# A nanobody against a Nocardiaceae acyl-CoA thioesterase

The target is an acyl-CoA thioesterase from Nocardiaceae, or possibly one domain of it, and the binder is a 116-residue nanobody.

Target sequence: MGKTYTCEIEVRWADFDQLGHVNNVKYLEYAQEARIRFFSACLHEAFGRRESRMVIRKNEIEYLRPYDDLTEPLYIDIELTNIGRTSYTVRHRMHSAAGVVFAQAEAVMVNFDPRTGTSIPLSGGERAALLDYLVEESVN

Starting design: QVQLQESGGGLVQAGGSLRLSCVASGRLTDDVVTVWFRQAPGKERKFVAAILDERLDFAESVKGRFTISRDNAKNTVHLQMNSLKPEDTAVYYCHSLDFSRDQHYWGKGTQVTVSS

A model of the two together, with the target as the first chain:
């Protein structure tokens, strides 16, 4: 089945709100950082073009448990849940070293031509690279 | 349900040719992308070639030597491999995504061995 890409995110004390939890907006920033690292480490060779051409069409995030302990490293697992004609969907699981999940996000990334304002089909090479990270889950 | 089956692999001398087939056992729509990739023992899987509608894509290492085509009447995608080299030795797999059904199909692979 598909691989998982995992990275550690640096959470700063300034990221915490007055309730002692990571600010909800920061989770989206962490997700973006993880996607940038994923692209650079795993996809860059296959995509071979400037990163500004991959845009987010949709973001969804669930806040499952507060992250409130700066001494615990925050990890993000990245997997793909869908590969479309012009797009792919990235799942982000934000968790502790012990596996406690704080948040889960999905982002739909679109291969976009800014000069024409239209989406572009993924190439075969791009698909092959994405397929390495696709988690096939059939939900009835 | 639908399964993909690769065939056409075997042993061939360097400089020779082989034609691989990826056949779907059931109904696919006309809206399908098929990707060939290969994996040598102990190595990562590598992209070889893909076909989506009229778009053909090839890995740099096989450009000019391999061609890819689709026969929709027979639910088959062909990979024609010419001027084979020992470095082309690998298990070759196909994968198809039917966009209309949002369904992924995997083949089990076929061995290609190129002797010097």
């Amino acid at each position: 089945m598909g691989k998982t890409y995992t990275c550690e995110i640096e959470v700063r004390w300034a990221d915490f709100d007055q309730l002692g939890h990571v600010n909800n907006v920061k989770y989206l920033e962490y997700a973006q950082e993880a996607r940038i690292r994923f692209f650079s480490a795993c996809l860059h060779e296959a995509f071979g073009r400037r990163e500004s051409r991959m845009v987010i069409r949709k973001n969804e995030i669930e806040y499952l448990r507060p992250y409130d302990d700066l001494t615990e490293p925050l990890y993000i697992d990245i997997e793909l849940t869908n590969i479309g004609r012009t797009s792919y969907t990235v799942r982000h699981r934000m968790h502790s070293a012990a596996g406690v999940v704080f948040a889960q996000a999905e982002a739909v990334m679109v291969n976009f031509d800014p000069r024409t304002g239209t989406s572009i089909p993924l190439s075969g090479g791009e698909r092959a690279a994405l397929l390495d990270y696709l988690v096939e889950e059939s939900v009835n | 349900q639908v399964q993909l089956q690769e065939s056409g692999g075997g042993l061939v001398q360097a400089g020779g040719s082989l034609r691989l087939s990826c056949v779907a056992s059931g109904r696919l729509t006309d809206d399908v992308v098929t990707v060939w990739f290969r994996q040598a023992p102990g190595k990562e899987r590598k992209f070889v070639a893909a076909i989506l509608d009229e778009r053909l894509d090839f890995a740099e290492s096989v450009k000019g030597r391999f061609t890819i085509s689709r026969d929709n009447a027979k639910n088959t995608v062909h990979l024609q491999m010419n001027s084979l080299k020992p470095e082309d030795t690998a298990v070759y797999y196909c994968h198809s995504l039917d966009f209309s059904r949002d369904q992924h199909y995997w083949g089990k692979g076929t061995q290609v061995t190129v002797s010097s």

Residues are numbered sequentially along each chain, without an antibody numbering scheme. All structures and outcomes here are computed rather than measured, so every statement about binding is a prediction drawn from a modeled interface.

The starting design sits across a target helix and its neighboring loops. Binder D31 in CDR1 and D53 in CDR2 form salt bridges with target R85. Binder D57 rests against target S123 and hydrogen-bonds to the backbone of target G124, where the helix begins. Along the helix, binder F47 covers target G124, G125 and A128, binder V33 meets target R127, and binder H95 meets target L131. In CDR3, F99 lies on target G84, R85 and R127, and H104 on target L134. Framework residues E44 and R45 pair with target K3 and D132.

Each mutant is made from the running best, initially this design, and compared with it.

## The CDRs around the target's loops and helix

D57I is computed to be strongly unfavorable. The mutant has no reliable pose. Isoleucine cannot make the aspartate's hydrogen bond to target G124. The first turn of a helix exposes backbone NH groups that suit a carboxylate, so the mutation probably removes an anchor.

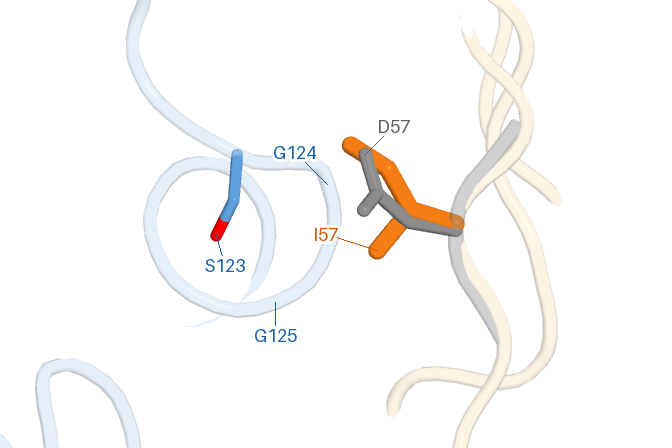
D57I, overlaid on the earlier pose near target S123, G124 and G125, with the old side chain gray, the new one orange and target residues blue, as in all close-ups. In every panel, a dashed line is a polar contact in that particular model; the text counts only contacts that most of the models share.

With D31I and D102L, predicted affinity decreases sharply. The model no longer places the binder with confidence. Isoleucine cannot replace the salt bridge from binder D31 to target R85, while binder D102 only grazes target N82. The lost charge pair is the likelier cause, though neither mutation is tried alone.

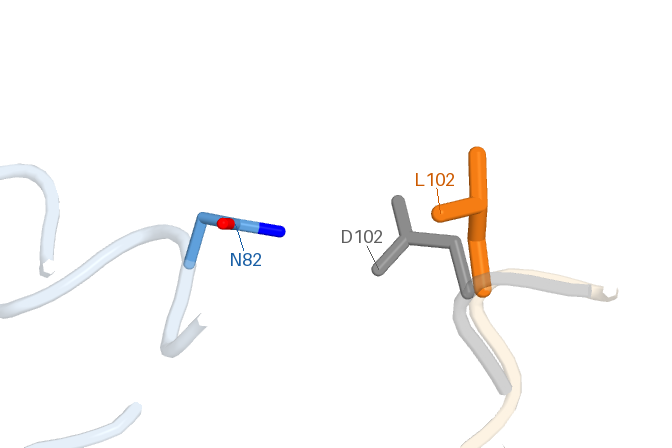
D102L, overlaid on the earlier pose beside target N82.

R55M increases predicted affinity. The CDR2 arginine hardly reaches target P121, whereas methionine settles against it. A flexible, uncharged side chain plausibly suits the nonpolar proline ring. R55M is carried forward, and this mutant becomes the running best.

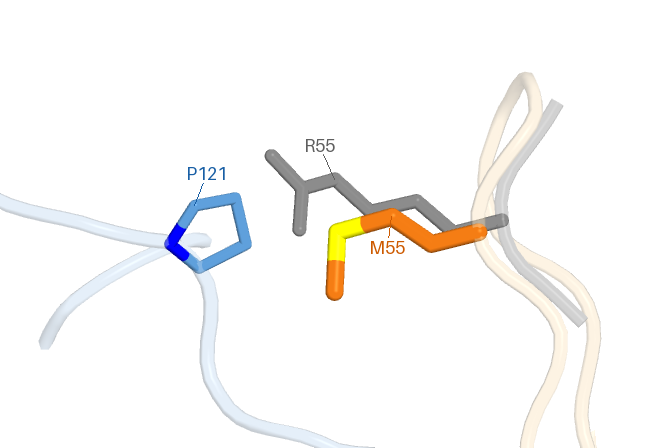
R55M beside target P121.

## Side chains around target R85 and R127

The combination of V35I, D53N and F99Y is computed to be unfavorable. Binder V35 only brushes target G124, and I35 now packs on target R127. Binder Y99 keeps the phenylalanine's contacts with target G84 and R85 but hydrogen-bonds to R127 in place of packing on it, and binder H104 gains contact with target E137. Neutral N53, however, loses the salt bridge to target R85 and finds no lasting partner. That loss may outweigh the gains.

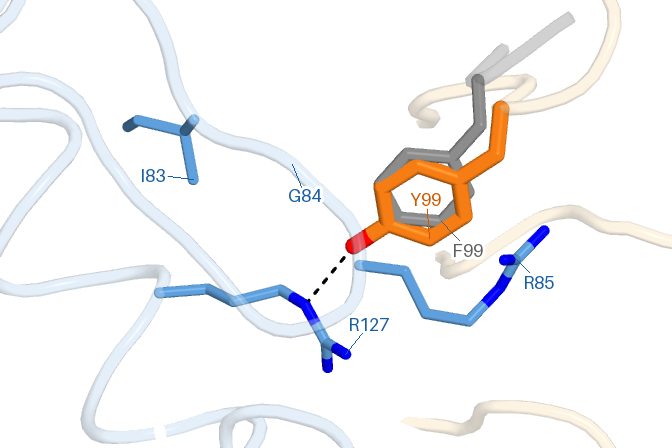
F99Y with target I83, G84, R85 and R127.

Predicted affinity decreases steeply for D57S, F99R and D102E. No dependable pose emerges. In the running best, binder D57 hydrogen-bonds to the backbone of target G124 and G125, which the shorter, neutral serine may fail to do. Arginine at 99 replaces an aromatic ring with positive charge beside target R85 and R127. Either could be costly, while the effect of lengthening binder D102 near target N82 is unclear.

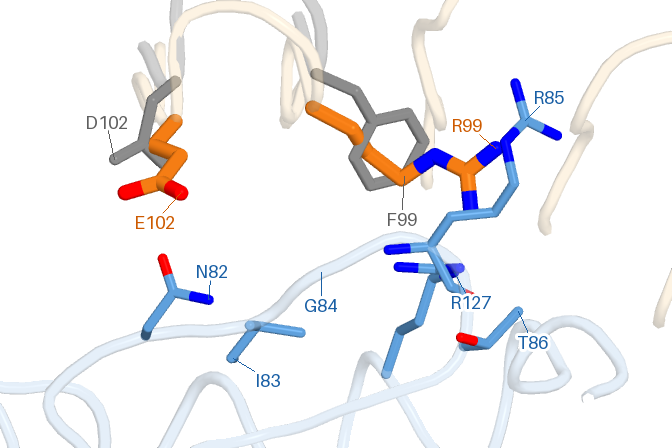
F99R and D102E, overlaid on the earlier pose near target N82, I83, G84, R85, T86 and R127.

V35K, D53K and D102Q together are computed to be highly unfavorable. The binder's placement becomes uncertain. D53K reverses the charge of a partner of target R85, and V35K puts a charge where a small hydrophobic side chain skims target G124, close to target R127. Repulsion from the arginines is a reasonable explanation. D102Q alters only a marginal contact with target N82.

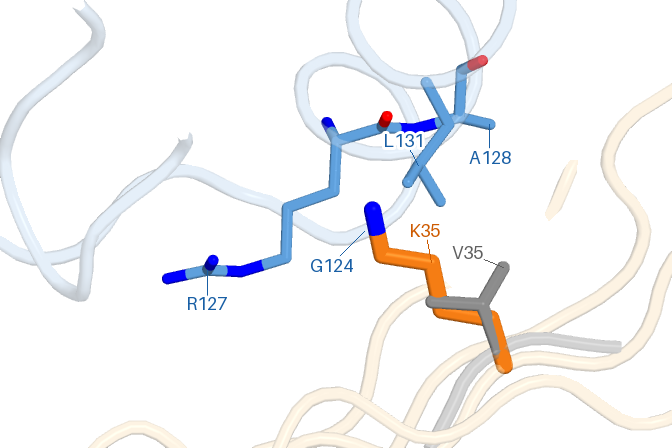
V35K, overlaid on the earlier pose near target G124, R127, A128 and L131.

A large decrease in predicted affinity follows D31Y, L52M and H95Y. The modeled pose is too uncertain to read new contacts from. Tyrosine removes the charge that binder D31 offers target R85, and a second tyrosine adds bulk where binder H95 meets target L131. Binder L52 has only glancing contacts with target R85, P121 and R127. The three effects cannot be separated.

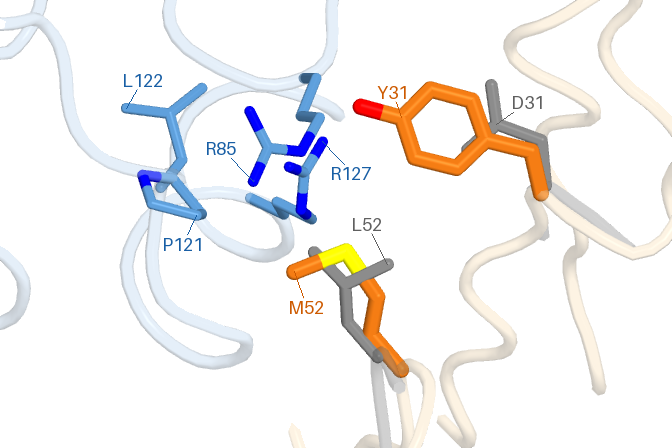
L52M and D31Y with target R85, P121, L122 and R127.

## CDR3 and its neighbors along the helix

H104L alone is computed to be very unfavorable. The histidine rests on target L134, and the mutant has no convincing pose. Leucine would seem a natural partner for another leucine, so this contact does not explain the result. The histidine's flat shape or polarity may matter, perhaps for the conformation of CDR3.

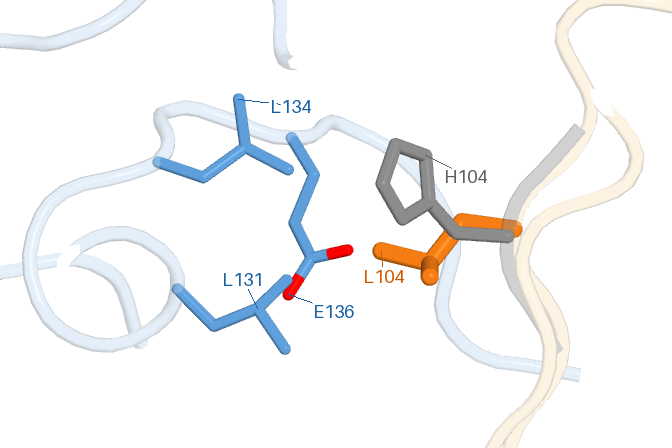
H104L near target L131, L134 and E136.

For H95T with D102N, predicted affinity decreases. The smaller threonine scarcely reaches target L131, against which the histidine packs. Binder N102 stays as loosely associated with target N82 as the aspartate, and binder L52 gains packing on target R85. Thinner coverage of target L131 is the most plausible cost.

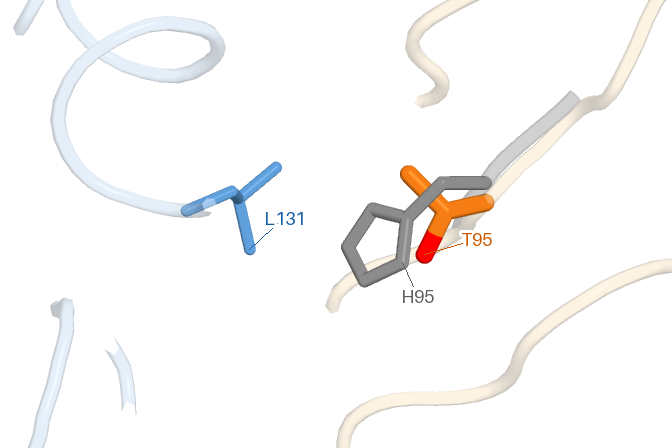
H95T beside target L131.

The pair L97V and F99Y is computed to be markedly unfavorable. The model cannot settle on a binding position. Valine shortens a side chain that only just reaches target I83 and R127, and tyrosine adds a hydroxyl to the ring lying on target G84, R85 and R127. F99Y now appears in two unfavorable mutants, but the earlier one holds a pose, so the hydroxyl is unlikely to be the whole explanation.

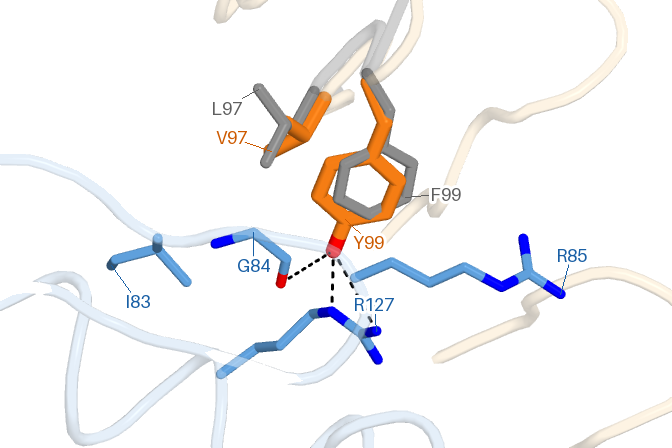
F99Y and L97V with target I83, G84, R85 and R127.

With D57E, F99R and D102S, predicted affinity decreases greatly. No trustworthy pose is found. Glutamate retains the charge of binder D57, but its extra carbon may misalign the hydrogen bonds to target G124 and G125. F99R again brings positive charge toward the target's arginines and could account for the result itself. D102S changes the faint contact with target N82.

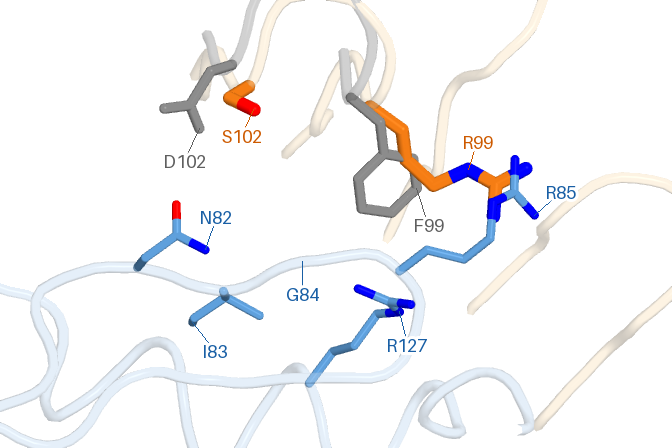
F99R and D102S, overlaid on the earlier pose near target N82, I83, G84, R85 and R127.

## The surface facing target G124

A50G with Q103R is computed to be favorable. Binder A50 packs on target G124, while glycine barely meets it, and neither glutamine nor arginine at 103 holds a steady contact with the target. The contacts do not explain the gain, although removing a methyl group might let the helix sit more comfortably. Both mutations join R55M in the running best.

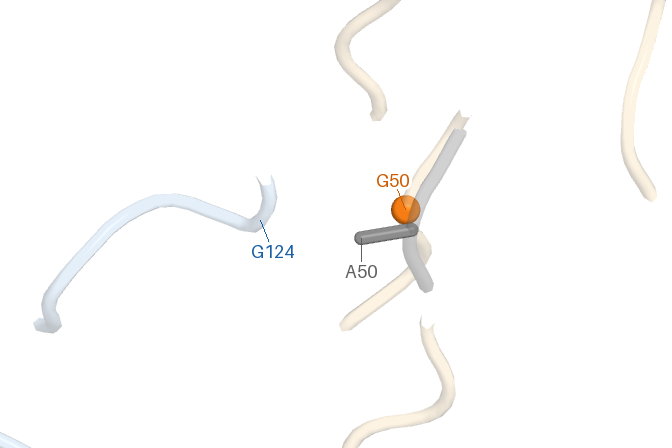
A50G beside target G124.

G50L and D57W bring a steep decrease in predicted affinity. The pose shifts: binder L50 reaches target R127, and binder W57 lies on target G124 and G125 without the aspartate's backbone hydrogen bonds. Binder V35 gains packing on target L131, binder E44 packs on target K3, and binder R45 trades its salt bridge with target D132 for a hydrogen bond to the backbone of target L134. Binder V33 loses target R127, and binder F37 loses target A128. The added bulk probably pushes the binder out of register with the helix.

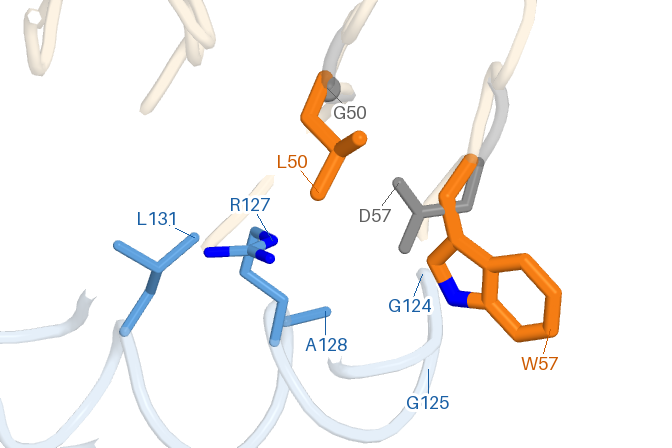
D57W and G50L, with the old binder overlaid on the new pose, near target G124, G125, R127, A128 and L131.

The mutant carrying D57Y, L97W and H104R is computed to be strongly unfavorable. It has no well-defined pose. Tyrosine removes the carboxylate at target G124 and G125, tryptophan may crowd the light contact with target I83 and R127, and arginine replaces the histidine on target L134. Positions 57 and 104 are each sensitive to a single mutation, so either could be responsible.

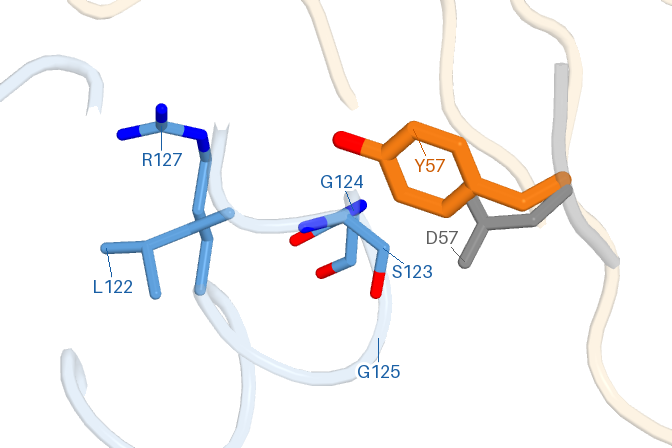
D57Y, overlaid on the earlier pose near target L122, S123, G124, G125 and R127.

M55R, R101Y and D102N leave predicted affinity essentially unchanged. Binder M55 lies against target S123 in the running best, and the restored arginine packs on target P121. Binder N102 gains a hydrogen bond to target N82, while position 101 has no stable target contact before or after. The new bond may offset the loss of methionine, or methionine's advantage may depend on its surroundings. None of these mutations is kept.

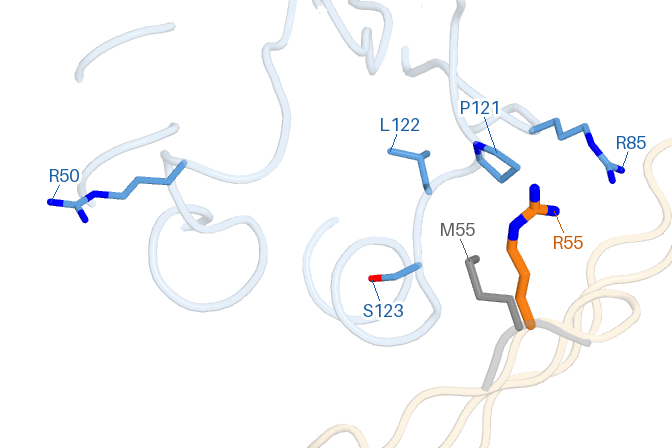
M55R with target R50, R85, P121, L122 and S123.

Predicted affinity increases with V33A, V35L and L56T. Binder V35 packs only on target G124, whereas L35 spans target G124, R127 and A128. The smaller A33 still contacts target R127, and position 56 remains without a steady target partner. Binder L52 gains packing on target R127 and binder L97 on target I83, although binder R45 loses its salt bridge with target D132. Alanine may make room for leucine to fill the space against the helix, but no mutation is isolated. All three are carried forward.

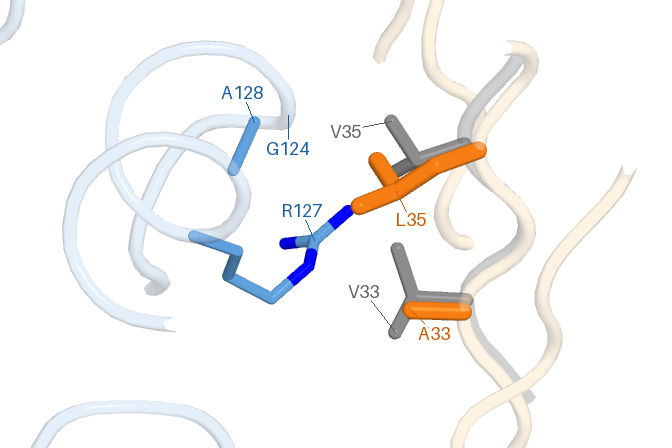
V35L and V33A with target G124, R127 and A128.

## The whole interface

The overall best design carries V33A, V35L, A50G, R55M, L56T and Q103R. Its modeled interface is confident, and its predicted affinity is far higher than that of the starting design.

Final design: QVQLQESGGGLVQAGGSLRLSCVASGRLTDDVATLWFRQAPGKERKFVAGILDEMTDFAESVKGRFTISRDNAKNTVHLQMNSLKPEDTAVYYCHSLDFSRDRHYWGKGTQVTVSS

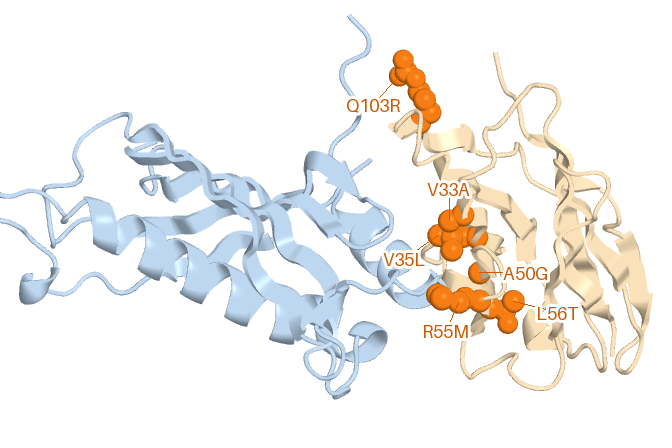
The final complex, with the target pale blue, the binder pale orange and side chains that differ from the start shown as orange spheres.

The predictions favor aspartate at binder position 57, hydrogen-bonded to the backbone of target G124 and G125, and acidic side chains at binder 31 and 53 for target R85. The evidence for D57 includes a single mutation, while that for D31 and D53 comes only from combinations. Binder E44 also retains its salt bridge with target K3.

Along the helix, they favor close, mostly nonpolar packing: small residues at binder 33 and 50, leucine at 35, and aromatic F37, F47 and W106, with H95 on target L131. At the edges, they favor binder H104 on target L134, L97 on target I83, F99 on target G84 and R85, and, less firmly, M55 on target P121.

The changes to avoid, on these predictions, are replacing binder D57 or H104, removing the acidic partners of target R85, placing positive charge at binder 35, 53 or 99 near the target's arginines, and adding bulk at binder 50 and 57 where the target helix begins.